Researcher: The target is probable carboxylesterase 2, from fabids.

Target sequence: MALKVGCEGLAGVNLIGIVLVHPYFWGTEPVGEESTAPAAGREFISALWRFTYPSTRGSDDPFFNPGKDSKLGELGCVKVLVFVAEKDILKDRGVYYSEILRKSGWKGVVELIEATGEGHVFHLEDPTCDNAVALEKKILAFLN

Starting binder: LSFLEFLEELMRYAGGSEEITLADRDGKRSLTVRLRRLSRDEHEVTIIERTPDEIRVEIFREKR

A model of the two together, with the target as the first chain:
């Protein structure tokens, strides 16, 4: 599970980078192969968002769909690392975030890593598998 | 994990229930997900959102 970390500078805080692991992003208009994903899964993603943020304007809320964030290119850090899993229903939205961030005029560097053959939060299910070990190693390198 | 596999694991962690309900602290909002096996390769997924203004029910048949 991943949380979106705010990009705005805070008083006394200098945000250097962001790691997004299987980020919980969505949107009304499908991207990539989302239109072929199971309908129950697509509805569950939207319903869970509405449950967690009741005052949301829905799946195109910029907090949920970064493609609707007019300040995307004003991200205040210099690097972003995005992990996605090949079989995760959220994968294409993570890929999409990486693409729109690159196109936004943001001056930092975004890196996308896809874990082939893995599903949502596989590293929590089996933290010792090769892909989970590689994910942890990459995060450590990114932080240093 | 596929979506159905994810739901099956979630139900197993919840003690083998056919459904899980998330509720806010005052009980006025909830989200229920029910997974029921119809056959070897077909499941019924029910999603129920309850708010003060409405109850929204979606029912899906999903193949594995």
């Amino acid at each position: 599970m991943a949380l979106k970390v705010g990009c705005e500078g805070l008083a006394g805080v200098n945000l250097i980078g962001i790691v997004l692991v299987h980020p919980y992003f969505w949107g009304t208009e499908p991207v990539g192969e989302e239109s072929t994903a199971p309908a129950a899964g697509r509805e569950f993603i939207s319903a869970l968002w509405r449950f967690t943020y009741p005052s949301t304007r829905g799946s195109d809320d910029p907090f949920f769909n970064p493609g609707k964030d007019s300040k995307l290119g004003e991200l205040g850090c210099v690097k972003v690392l995005v992990f996605v899993a090949e079989k995760d229903i959220l994968k294409d939205r993570g890929v999409y975030y990486s693409e729109i961030l690159r196109k936004s005029g943001w001056k930092g560097v975004v890196e996308l890593i896809e874990a082939t053959g893995e599903g949502h939060v596989f590293h929590l299910e089996d933290p010792t598998c090769d892909n989970a070990v590689a994910l942890e190693k990459k995060i450590l390198a990114f932080l240093n | 994990l596929s979506f159905l596999e994810f739901l099956e694991e979630l139900m197993r962690y919840a003690g083998g229930s056919e459904e899980i309900t998330l509720a806010d602290r005052d009980g006025k909002r909830s989200l229920t997900v029910r997974l029921r096996r119809l056959s070897r390769d077909e499941h019924e997924v029910t999603i129920i959102e309850r708010t003060p203004d409405e109850i929204r029910v979606e029912i899906f048949r999903e193949k594995r």

Modeller: All structures here are computed, and every verdict on binding comes from a predicted interface rather than a measurement.

Researcher: The first trial makes L31Y and E49D in the binder. What happens?

Modeller: Predicted affinity falls sharply, and the variant has no reliable placement. In the starting binder, Leu31 on strand 2 rests against target Ala47, Leu48 and Phe51, while Glu49 on strand 3 forms a salt bridge with target Arg50. Tyrosine may be too bulky, or aspartate too short.

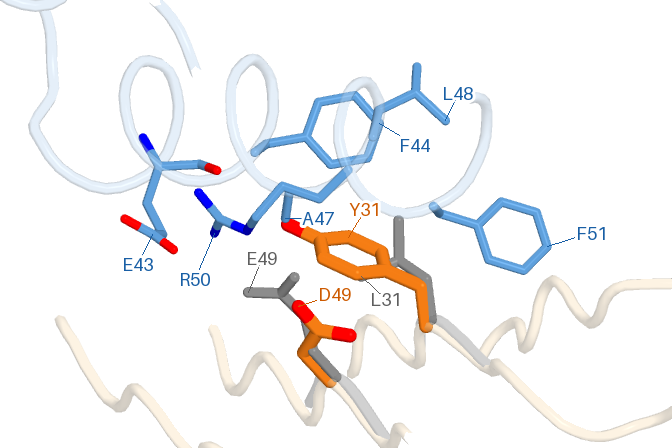
L31Y and E49D overlaid on the earlier pose, with old side chains gray, new ones orange and target residues, including Ala47, Arg50 and Phe51, blue. In every panel, a dashed line is a polar contact in that particular model; the text goes by what most predictions agree on, which may be fewer bonds.

Researcher: Back on the starting design, what about R29L, E49F, E58D and E62P?

Modeller: They come out far behind in the prediction, with no settled binding mode. Binder Arg29 originally touches target Pro54, Glu58 touches target Glu43, and Glu62 hydrogen-bonds to the backbone of target Ala40. Proline cannot supply that bond, nor phenylalanine the Arg50 bridge, so several losses could contribute.

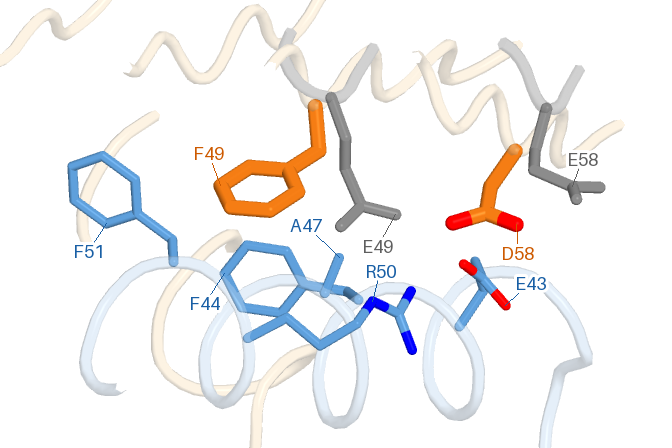
E58D and E49F overlaid near target Glu43, Ala47 and Arg50.

Researcher: And F3K with F60W?

Modeller: Predicted affinity falls steeply, leaving the pose uncertain. Phe3 on the binder's helix covers target Ala40, Gly41 and Phe44, and Phe60 on strand 4 covers target Ala39, Ala40 and Glu43. Lysine would bring charge onto a nonpolar patch, and tryptophan may not fit.

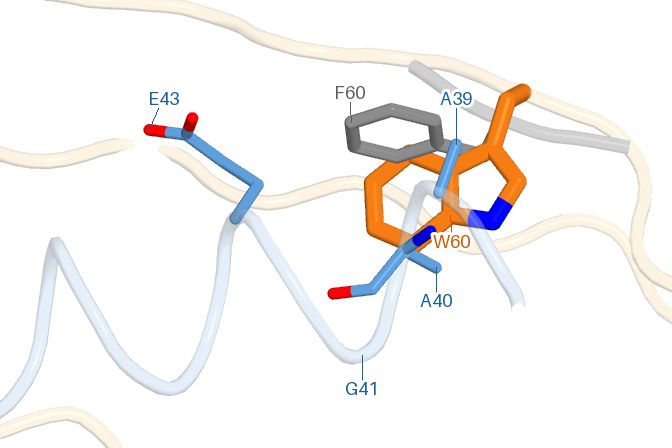
F60W overlaid near target Ala39, Ala40 and Glu43.

Researcher: What do L1Q and R25P do?

Modeller: Predicted affinity rises, making this the running best. The binder's first residue leaves target Glu125 and brushes Pro38, while binder Ser2 gains a hydrogen bond to the backbone of target Lys87. Loop position 25 has no lasting contact before or after. Proline might stiffen that loop, but neither edit is isolated.

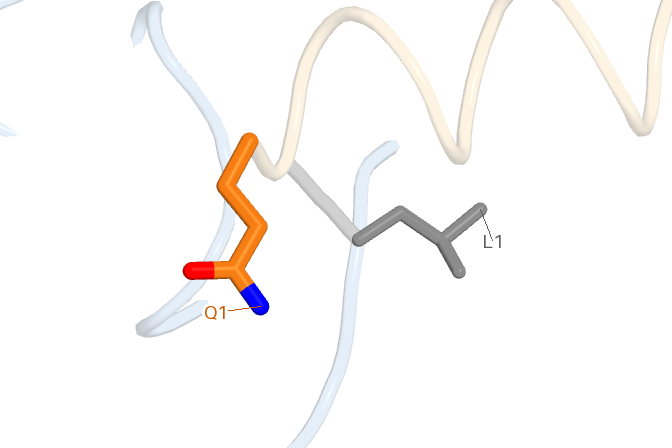
L1Q, with no target residue near enough to draw.

Researcher: With those kept, how do E49K and E62K fare?

Modeller: The pair lands far behind in the prediction and cannot be placed reliably. Both edits reverse a charge. Binder Lys49 would probably repel target Arg50, and Lys62 cannot accept hydrogen bonds from the backbone of target Ala39 and Ala40 as glutamate can.

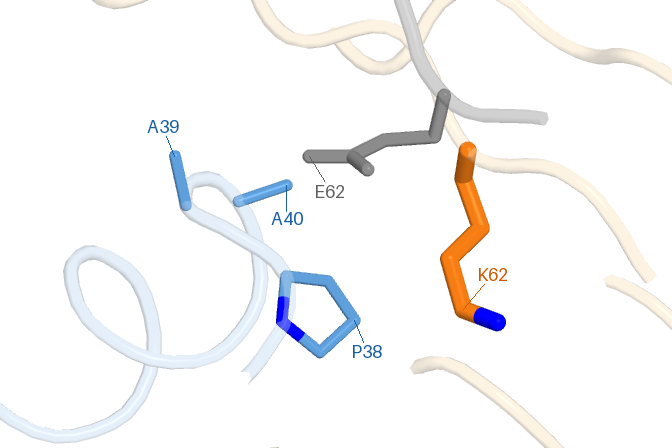
E62K overlaid near target Pro38, Ala39 and Ala40.

Researcher: What about F3H and R56W?

Modeller: Predicted affinity falls a long way, without a dependable pose. Histidine keeps a ring but may be too polar beside target Phe44. Tryptophan also removes the salt bridge that binder Arg56, on strand 4, makes with target Glu43 in the running best.

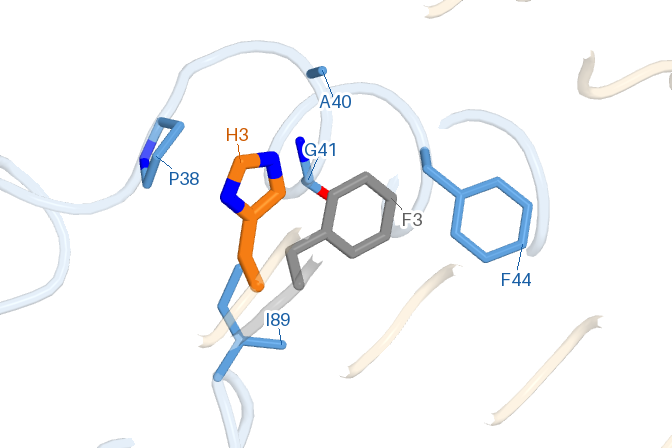
F3H beside target Ala40, Gly41 and Phe44.

Researcher: And E49P with F60M?

Modeller: That comes out far behind in the prediction, its placement unresolved. Proline gives up the bridge to target Arg50 and may distort the binder's strand, while methionine lacks the flat ring that covers target Ala39 and Ala40.

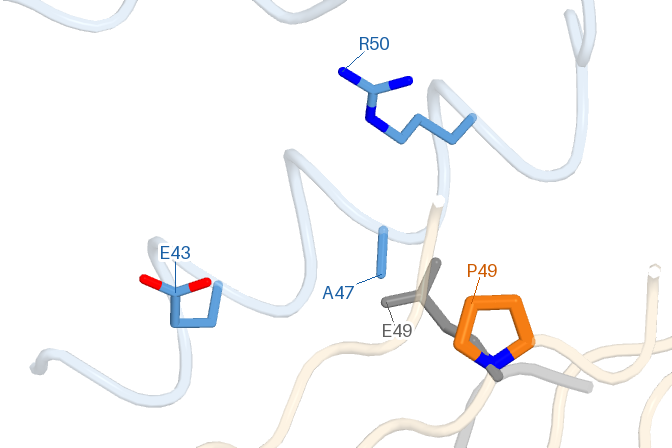
E49P beside target Glu43, Ala47 and Arg50.

Researcher: What comes of F3V, R29K, L31Q and E58L?

Modeller: A large fall in predicted affinity, again with no trustworthy pose. Valine shrinks one hydrophobic contact residue and glutamine makes another polar. The hydrogen bond from binder Arg29 to the backbone of target Phe51 may also suffer, and leucine's effect beside target Glu43 cannot be separated out.

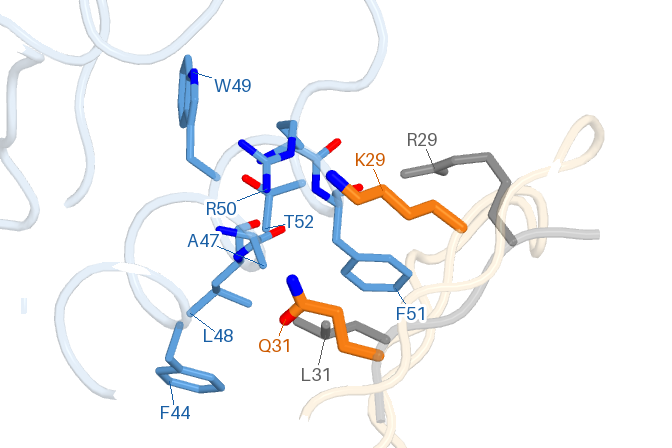
R29K and L31Q overlaid near target Ala47, Leu48 and Phe51.

Researcher: How about R56K and E58M?

Modeller: Predicted affinity holds about level, so neither is kept. Lysine preserves the salt bridge to target Glu43, and methionine touches that residue without the old like-charge pairing. Binder Phe6 gains contact with target His120, while binder Glu62 loses its bond to target Ala39, perhaps offsetting any benefit.

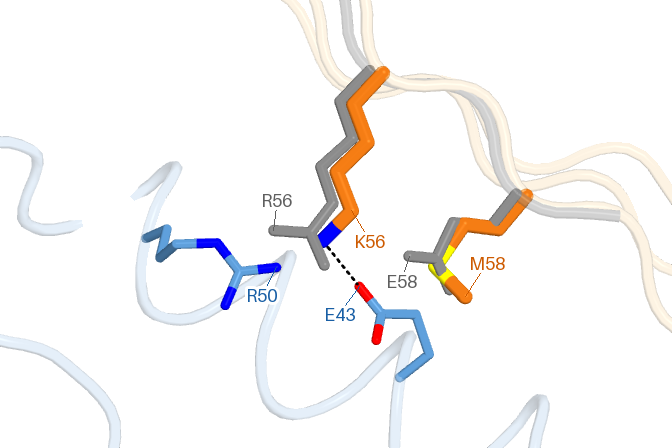
R56K and E58M beside target Glu43 and Arg50.

Researcher: And E9R with E58D?

Modeller: This comes out ahead in the prediction and becomes the running best. On the binder's helix, Glu9 sits near the similarly charged target Glu125. Arginine instead forms a salt bridge there and hydrogen-bonds to the backbone of target His120, and binder Arg12 also pairs with Glu125. Binder Asp58 still faces target Glu43, so the helix is the likelier source of the gain, though the edits come together.

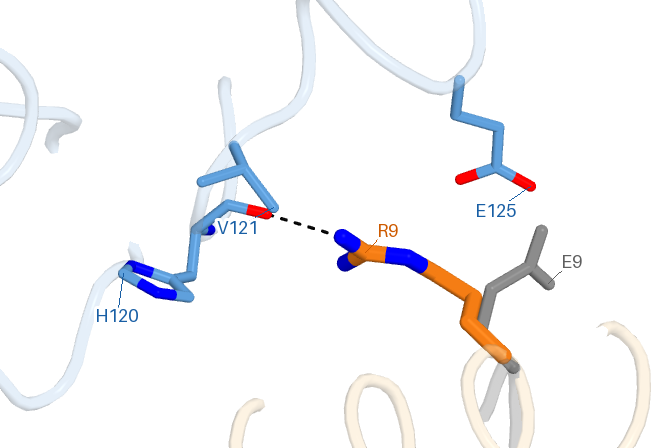
E9R beside target His120, Val121 and Glu125.

Researcher: From there, what do A23I and D24S do?

Modeller: The prediction is essentially unchanged, and the running best stays. Binder position 23, on strand 1, only grazes target Phe51 with either side chain. Ser24 in the adjoining loop settles against that ring, but binder Arg29 stops resting on it.

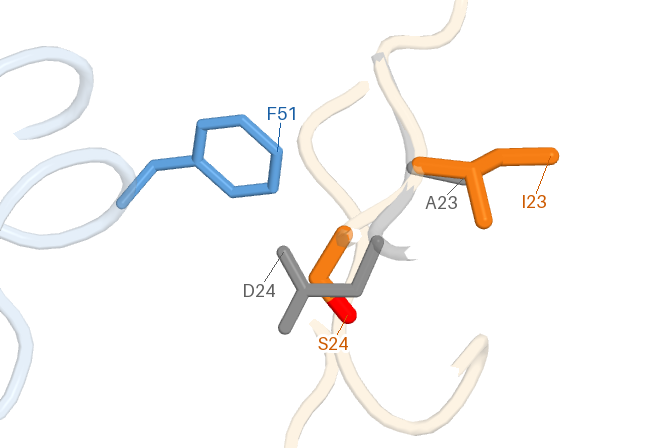
D24S and A23I beside target Phe51.

Researcher: What if A23I comes with K63R?

Modeller: Predicted affinity again stays about the same, and neither edit carries forward. Binder Asp24 gains contact with target Phe51, but isoleucine still only skims it, and binder position 63 makes no consistent contact either way.

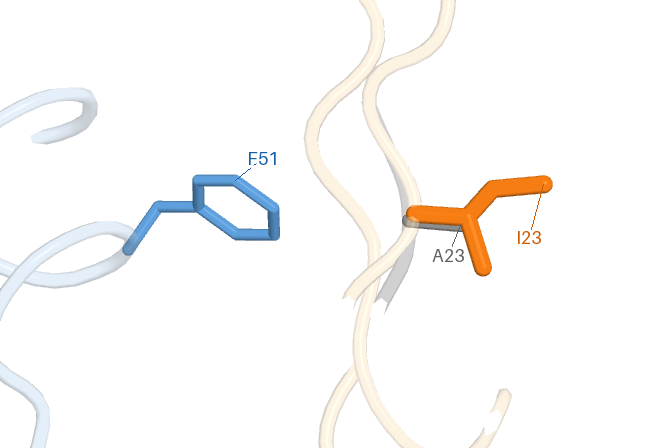
A23I beside target Phe51.

Researcher: And F3L with F60R?

Modeller: Predicted affinity falls heavily, and no clear pose emerges. Leucine is hydrophobic but may not replace a ring against target Gly41 and Phe44. Arginine could in principle pair with target Glu43, yet probably suits the neighbouring alanines poorly.

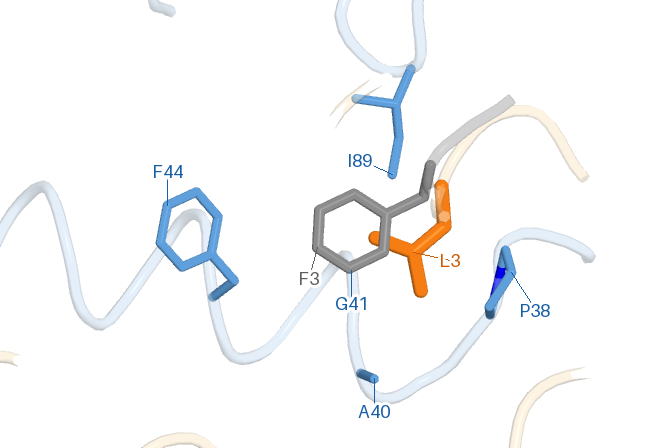
F3L beside target Ala40, Gly41 and Phe44.

Researcher: How do I47N and R56I fare?

Modeller: They finish far behind in the prediction, with the placement in doubt. Binder Ile47, on strand 3, lies against target Glu43 and Phe44, where polar asparagine may be costly to bury. Isoleucine at binder position 56 also cannot form a salt bridge.

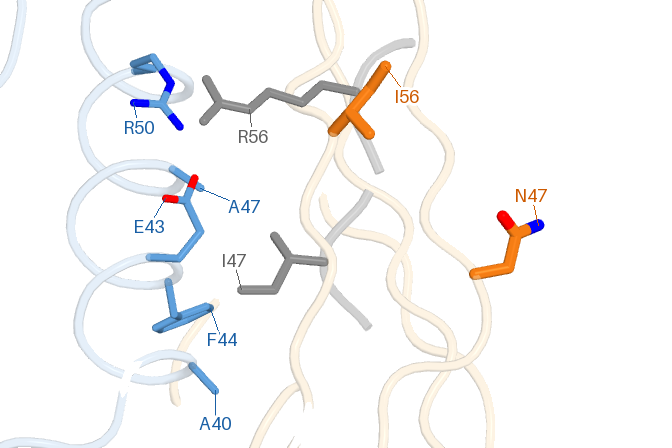
R56I and I47N overlaid near target Glu43, Phe44 and Arg50.

Researcher: What about D24S, V57P, D58S and I59T?

Modeller: Predicted affinity rises, and all four enter the running best. Binder Ser58 removes a negative charge beside target Glu43, which may help, although the earlier pair containing E58M does so without a gain. Binder Ser24 just brushes target Phe51, and positions 57 and 59 on strand 4 make no stable contact. Binder Glu62 regains target Pro38, while binder Arg56 loses its salt bridge. The contacts don't clearly explain this result.

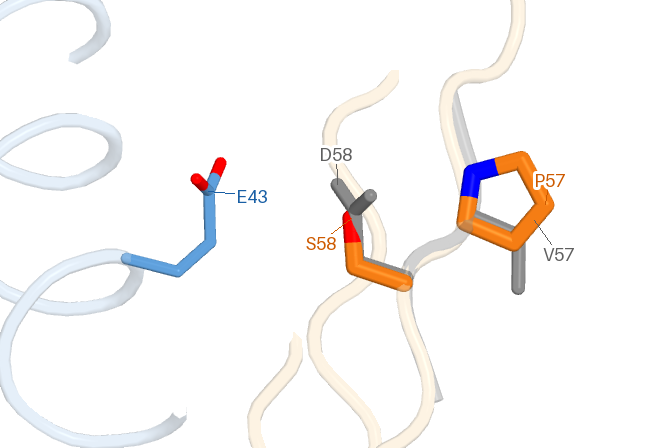
D58S and V57P with target Glu43.

Researcher: And Q1L with R9E?

Modeller: Restoring those starting residues comes out behind in the prediction. Binder position 9 loses target His120 and Glu125, position 1 leaves target Pro38, and Ser2 releases target Lys87. That suggests these contacts matter collectively.

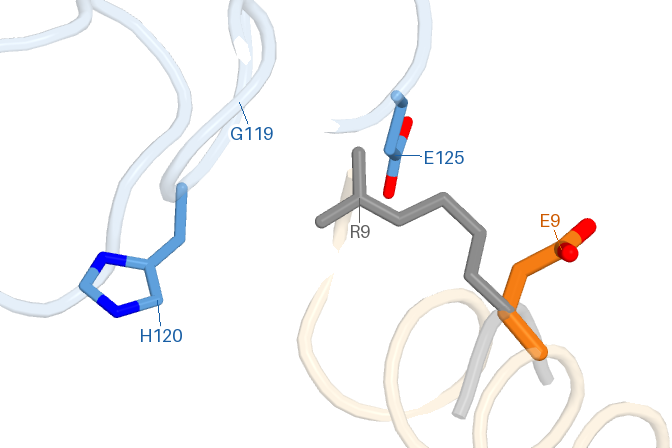
R9E beside target Gly119, His120 and Glu125.

Researcher: What happens with E49A and F60Q?

Modeller: Predicted affinity falls sharply. Binder Gln60 still touches target Ala39 and Ala40, and both it and binder Ser58 hydrogen-bond to target Glu43. Binder Ala49, however, loses target Ala47 and Arg50. The new bonds apparently cannot make up for the missing salt bridge and ring.

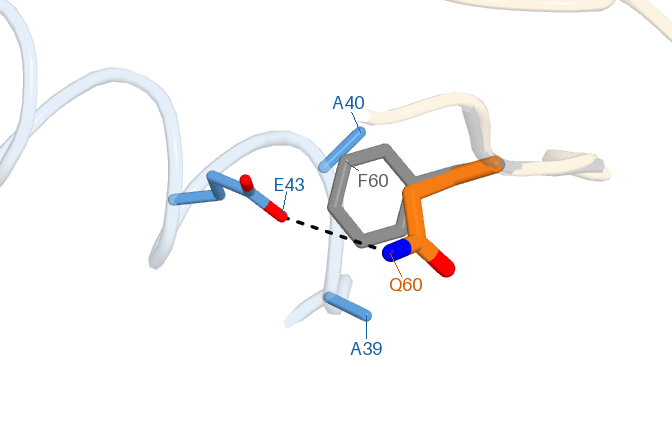
F60Q beside target Ala39, Ala40 and Glu43.

Researcher: Which design is best overall?

Modeller: The one carrying L1Q, E9R, D24S, R25P, V57P, E58S and I59T relative to the start. It comes out far ahead of the starting binder in the prediction, with a confidently modelled interface.

Final binder: QSFLEFLERLMRYAGGSEEITLASPDGKRSLTVRLRRLSRDEHEVTIIERTPDEIRPSTFREKR

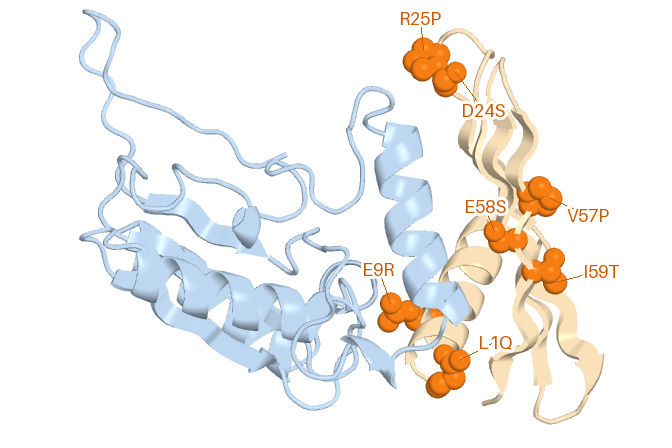
The whole final complex, with the target pale blue, the binder pale orange and side chains that differ from the start as orange spheres.

Researcher: What does this target want from a binder?

Modeller: The predictions favor a hydrophobic face against the target helix running from Ala39 to Phe51. The binder supplies it with aromatic Phe3 and Phe60 and aliphatic Leu22, Leu31, Val33, Val45 and Ile47.

Around that face, they favor matched polar partners: binder Glu49 for target Arg50, binder Arg9 for target Glu125 and His120, and binder Glu62 for the backbone of target Ala39 and Ala40. Binder Ser2 and Arg29 add hydrogen bonds to the target backbone at Lys87 and Phe51, respectively. Binder positions 23, 24, 58 and 63 appear more tolerant.

The predictions argue against replacing either interface phenylalanine at 3 or 60, making 31 or 47 polar, giving up glutamate at 49 or 62, or putting an acid at 9. Since every trial combines edits, each of these preferences is an inference.